A nanobody against Nitrospinota cytochrome c

The target is cytochrome c from Nitrospinota, possibly a single domain of it: MTQSIPEPESPGAELYLKKCTQCHGLPAPQRHTAEQWDHLLVMMQSFMDKKNLAFPEDEKKLIKDYLHRNAR

The starting binder is a nanobody, numbered sequentially along its chain: EVQLVESGGGLVQPGGSLRLSCAASGGSSSIYLMGWFRQAPGKEREFVAAIVWGYGLTAYADSVKGRFTISADNSKNTAYLQMNSLKPEDTAVYYCAKKEILRPYDWGQGTLVTVSS

All structures and binding outcomes here are computed predictions, not measurements.

Trial 1 changes Y to T at position 55, in the binder's CDR2, and is predicted to be inconsequential for binding. The tyrosine rests against target H39, which the shorter threonine only grazes. The starting design seems able to spare that contact, and it remains the parent.

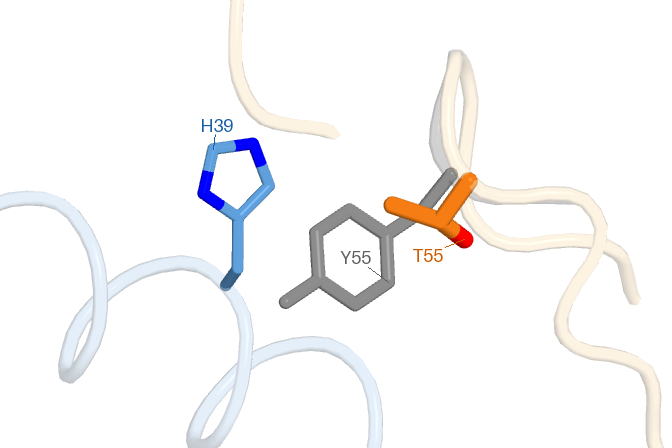
Y to T at position 55 beside target H39, with the old side chain gray, the new one orange and target residues blue. Here and below, any dashes link polar atoms that lie close in one sampled model; some don't hold up in repeat predictions, and the text doesn't count them.

With trial 2, Y to R at position 105 in CDR3, the binder is predicted to hold the target less firmly. The tyrosine makes a hydrogen bond to target D49. Arginine could in principle pair with that acid, but this variant has no reliable placement on the target, so contacts cannot explain the decline.

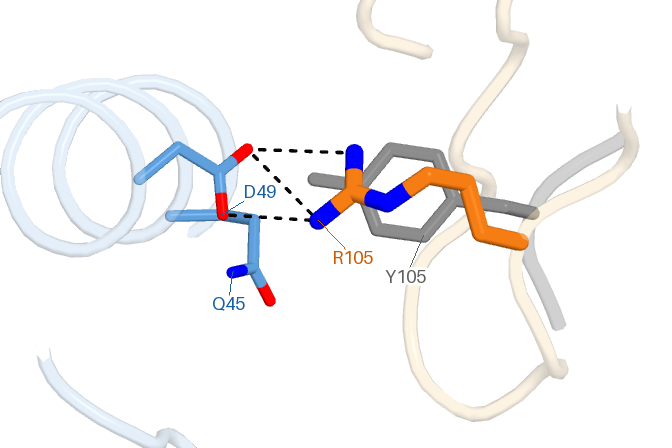
Y to R at position 105, with target Q45 and D49.

In trial 3, with L to Y at position 102 in CDR3, predicted binding appears unaffected. The leucine lies against target K60, K61 and K64. Tyrosine keeps K60 and K64 and adds a hydrogen bond to target D38, while binder I101 gains a backbone hydrogen bond to K60 and loses touch with K64. The gains and losses may cancel, and the mutation is not kept.

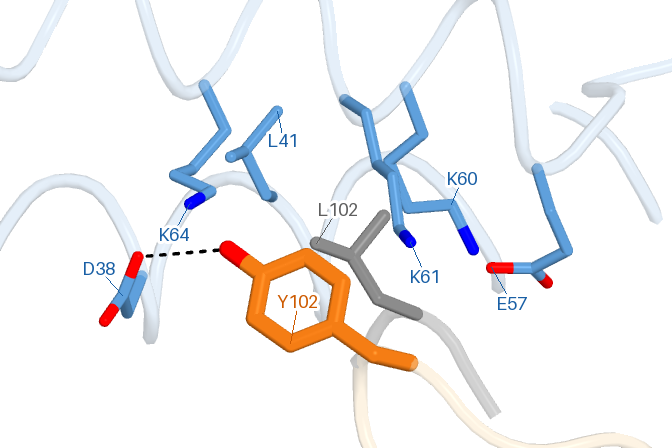
L to Y at position 102, with target D38, K60, K61 and K64.

The binder in trial 4, with Y to W at position 105, is expected to bind less avidly than the parent. Tryptophan is bulkier and lacks the hydroxyl that tyrosine offers target D49. That may matter, though the predicted complex is too uncertain to show it.

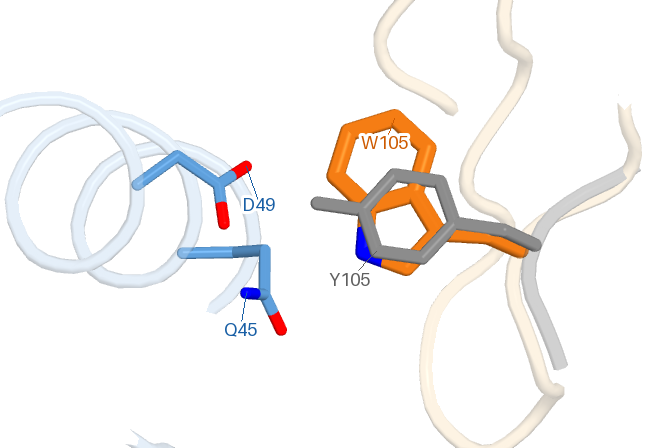
Y to W at position 105, laid onto the parent's pose, with target Q45 and D49.

Trial 5 combines S to T at position 28, L to I at position 33 and R to S at position 103, which together probably lower predicted affinity. In the parent, binder L33 in CDR1 sits against target V42, Q45 and S46, R103 brushes target E57, and S28 has no consistent contact. The variant's position is unresolved, and no single mutation can be blamed.

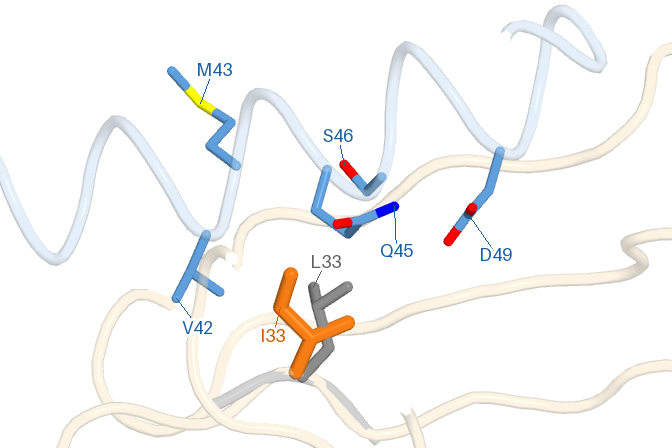
L to I at position 33, laid onto the parent's pose, with target V42, Q45 and S46.

Trial 6 combines Y to F at position 32, L to F at position 102 and R to G at position 103, and the set is predicted to be beneficial for binding. Binder residue 32 skims target V42 both before and after. F102 keeps the leucine's contacts with target K60, K61 and K64 and adds E57, and the backbone of G103 forms a hydrogen bond to E57, which the arginine hardly reached. Binder I101 also gains a backbone hydrogen bond to K60, and binder V52 meets target H39.

A phenyl ring suits the long hydrocarbon stems of lysines, and glycine may let the loop settle closer while removing a positive charge near them. The credit cannot be divided among the three mutations, and all pass into the new parent.

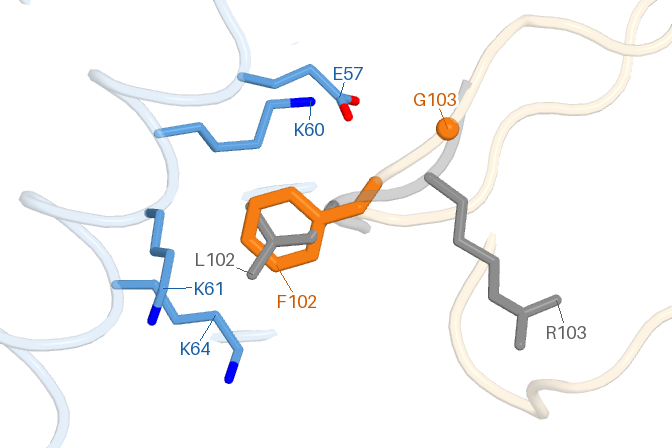
L to F at position 102 and R to G at position 103, with target E57, K60, K61 and K64.

With trial 7, F to W at position 102, the binder is predicted to hold the target much less firmly. No dependable arrangement replaces the phenylalanine's contacts with target E57 and the three lysines. Since leucine, tyrosine and phenylalanine have all been accommodated here, the double ring may be too large.

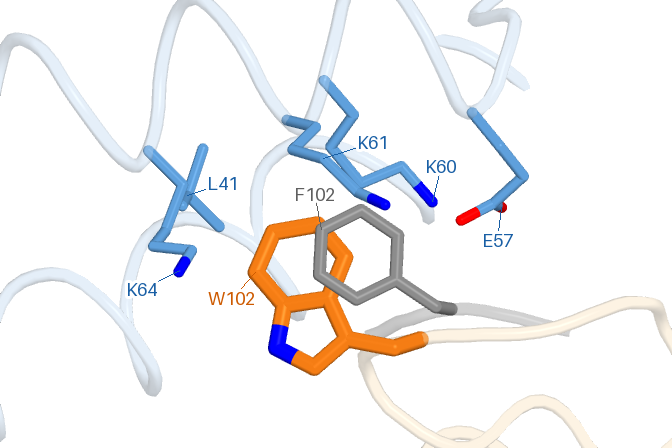
F to W at position 102, with target E57, K60, K61 and K64.

Trial 8 returns to Y to R at position 105, and in its presence predicted binding appears enhanced. The tyrosine lies against target D49 and hydrogen bonds to it, whereas arginine forms a salt bridge, a natural match for an acid. The same mutation hurt in trial 2, so its value evidently depends on the three changes made since, perhaps through a reseated CDR3. R105 joins the parent.

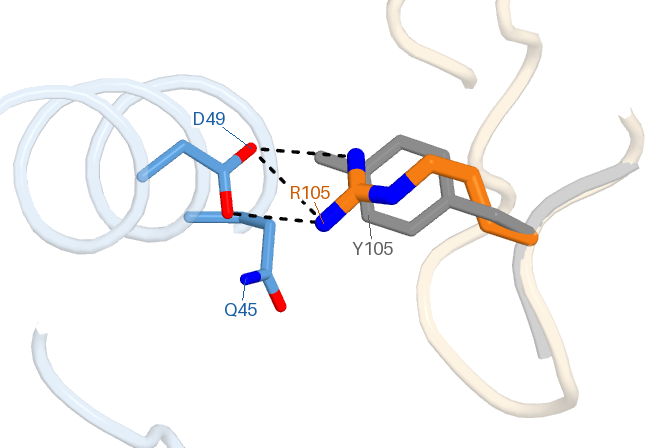
Y to R at position 105, with target Q45 and D49.

The binder in trial 9, with I to N at position 101 in CDR3, is expected to bind far less avidly than the parent. Isoleucine nestles against target D38 and K64. Asparagine instead hydrogen bonds to the backbone of target D38 and V42, and the backbone bond to target K60 survives. Elsewhere, binder Y55 gains a hydrogen bond to target H39, but binder I31 loses target D38, binder V52 loses H39, and binder Y60 loses a backbone hydrogen bond to target K50. The new polar bonds apparently cannot replace the nonpolar packing.

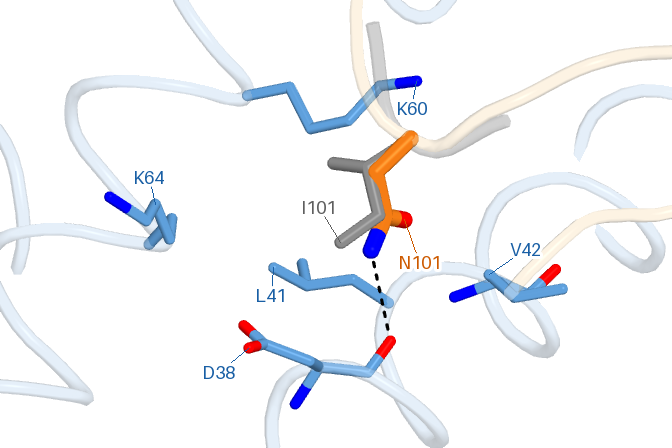
I to N at position 101, with target D38, V42, K60 and K64.

Trial 10 repeats Y to T at position 55, which according to the model probably lowers affinity sharply. The parent's tyrosine leans on target H39, and the threonine variant finds no convincing fit. This mutation was neutral in trial 1, so the current parent may rely more on the ring, although the contacts do not show why.

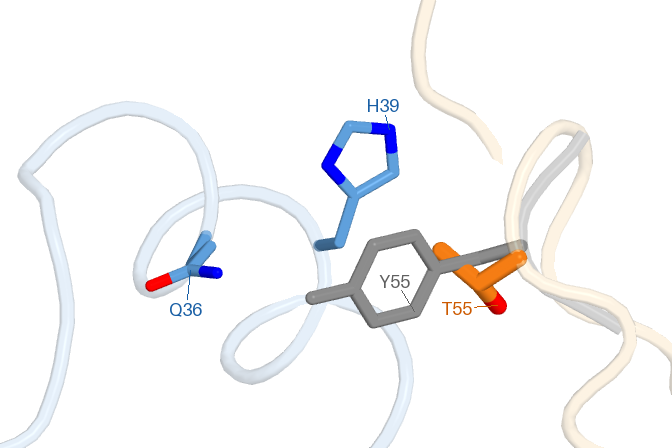
Y to T at position 55, laid onto the parent's pose, with target Q36 and H39.

Trial 11 combines L to R at position 33, Y to R at position 55 and I to L at position 101, and is predicted to be very harmful for binding. The original residues touch target V42, Q45 and S46, target H39, and target D38 and K64, respectively. Two long, charged side chains may fit poorly where uncharged ones sat, but the variant cannot be placed reliably and the three effects cannot be separated.

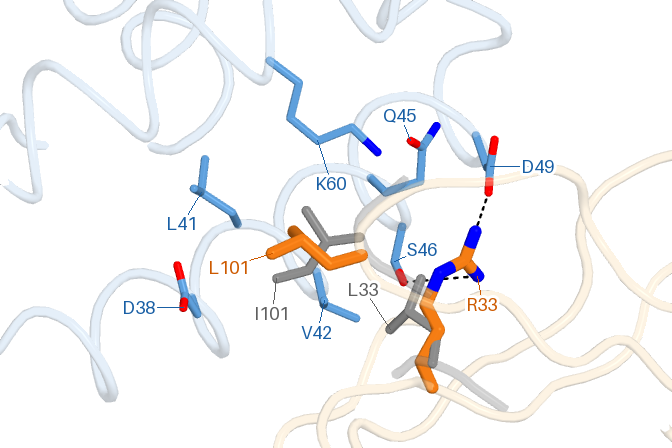
I to L at position 101 and L to R at position 33, with target D38, V42, Q45 and S46.

With trial 12, V to I at position 52 in CDR2, the binder is predicted to hold the target much less firmly. Valine touches target H39, V42 and M43, while isoleucine keeps only the last two. The backbone hydrogen bond from binder Y60 to target K50 also disappears. One extra carbon may be enough to displace the binder at this snug hydrophobic patch.

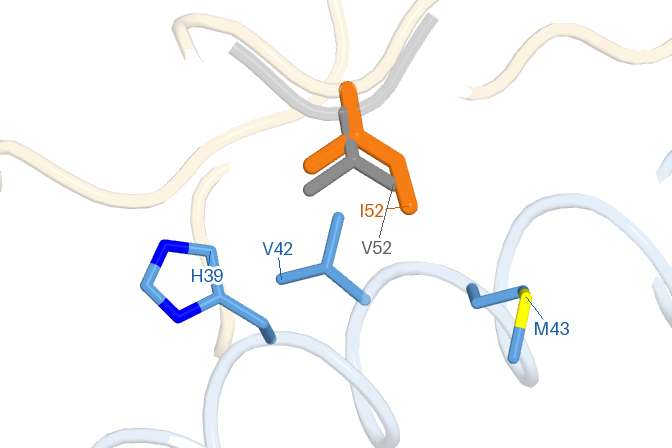
V to I at position 52, with target H39, V42 and M43.

In trial 13, with V to F at position 52, A to G at position 59 and F to L at position 102, predicted binding appears greatly diminished. In the parent, binder A59 only grazes target M43, S46 and F47, while V52 and F102 are closely engaged. The variant's contacts are too uncertain to read. Crowding at position 52 would agree with trial 12, but either of the other mutations could contribute.

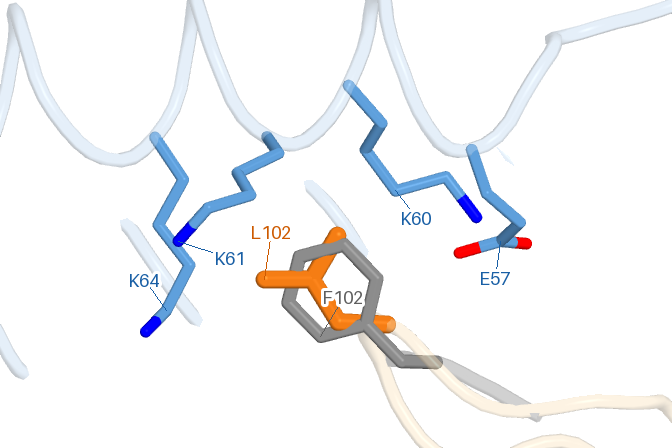
F to L at position 102, with target E57, K60, K61 and K64.

The binder in trial 14, with L to K at position 33, is expected to bind far less avidly than the parent. Leucine covers target V42, Q45 and S46, none of which can balance a positive charge. Burying a long lysine there is plausibly costly, though no trustworthy structure emerges to confirm it.

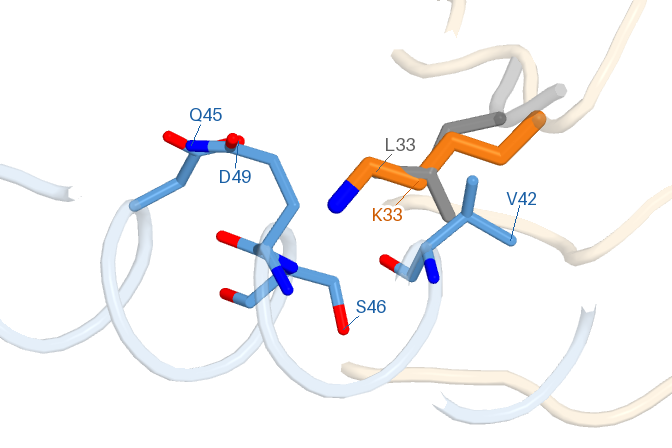
L to K at position 33, laid onto the parent's pose, with target V42, Q45 and S46.

Trial 15 changes V to T at position 52, which according to the model probably does not alter affinity. Threonine has nearly the shape of valine and retains target V42 and M43. It loses target H39, as isoleucine did, so that loss alone is unlikely to explain trial 12. Size seems to matter more than polarity here, and the parent keeps its valine.

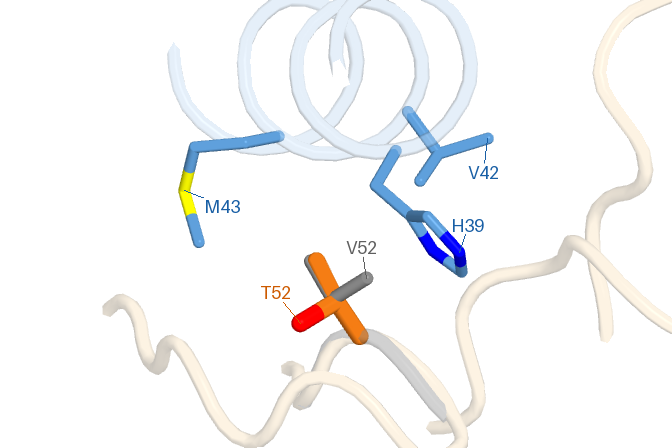
V to T at position 52, with target H39, V42 and M43.

Trial 16 changes L to S at position 33 and is predicted to be beneficial for binding. Where leucine pressed against target V42, Q45 and S46, serine only brushes V42 and S46, and binder I31 also loses V42. These reduced contacts do not explain the gain, though a small side chain may relieve crowding against the target helix. The mutation is kept.

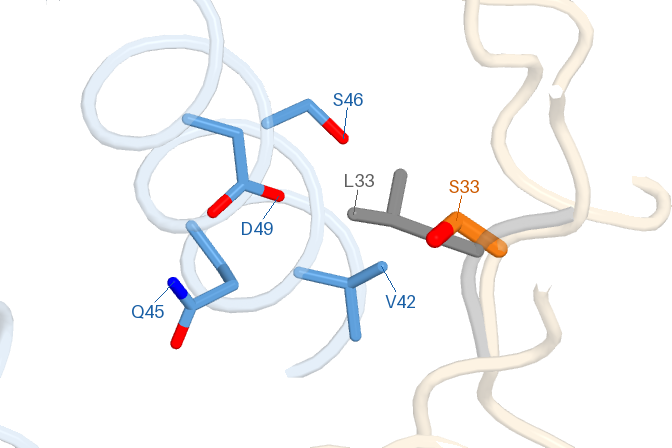
L to S at position 33, with target V42, Q45 and S46.

The design from trial 16 is the best overall, carrying F32, S33, F102, G103 and R105. It is predicted to bind far better than the starting design, with moderate confidence in the modelled interface.

Its sequence is: EVQLVESGGGLVQPGGSLRLSCAASGGSSSIFSMGWFRQAPGKEREFVAAIVWGYGLTAYADSVKGRFTISADNSKNTAYLQMNSLKPEDTAVYYCAKKEIFGPRDWGQGTLVTVSS

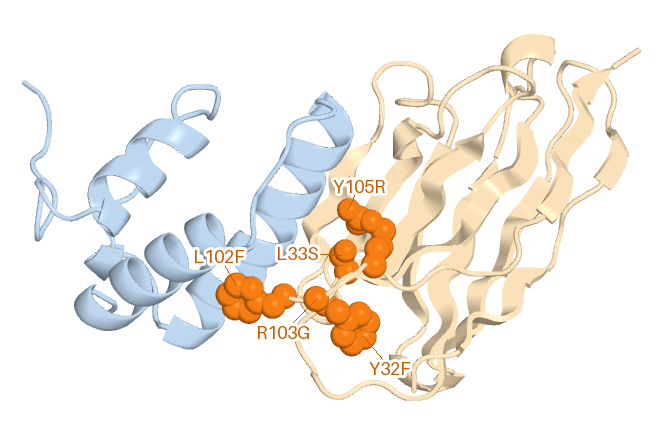
The final complex, with the target pale blue, the binder pale orange and side chains that differ from the start shown as orange spheres.

Against this largely helical site, the predictions favor a CDR3 with nonpolar I101 against target D38 and K64, and F102 across target E57, K60, K61 and K64. Backbone hydrogen bonds from binder I101 to K60 and from G103 to E57 support that packing, although F102 and G103 were only gained together, along with F32. With those in place, the predictions favor arginine at binder position 105, paired with target D49. Binder framework residues F37 and F47 also meet D49, and binder D62 forms a salt bridge with target K50, but none of these three was varied.

Around target H39, V42, M43 and S46, the predictions favor a valine-sized side chain at binder position 52, a small one such as serine at 33, and the tyrosine retained at 55. They disfavor added bulk at 52, a long positive side chain at 33, asparagine at 101, and tryptophan at 102 or, in the starting design, at 105. Positions 55 and 105 show that a mutation's predicted effect can change with the parent, so a result on one background may not carry over to another.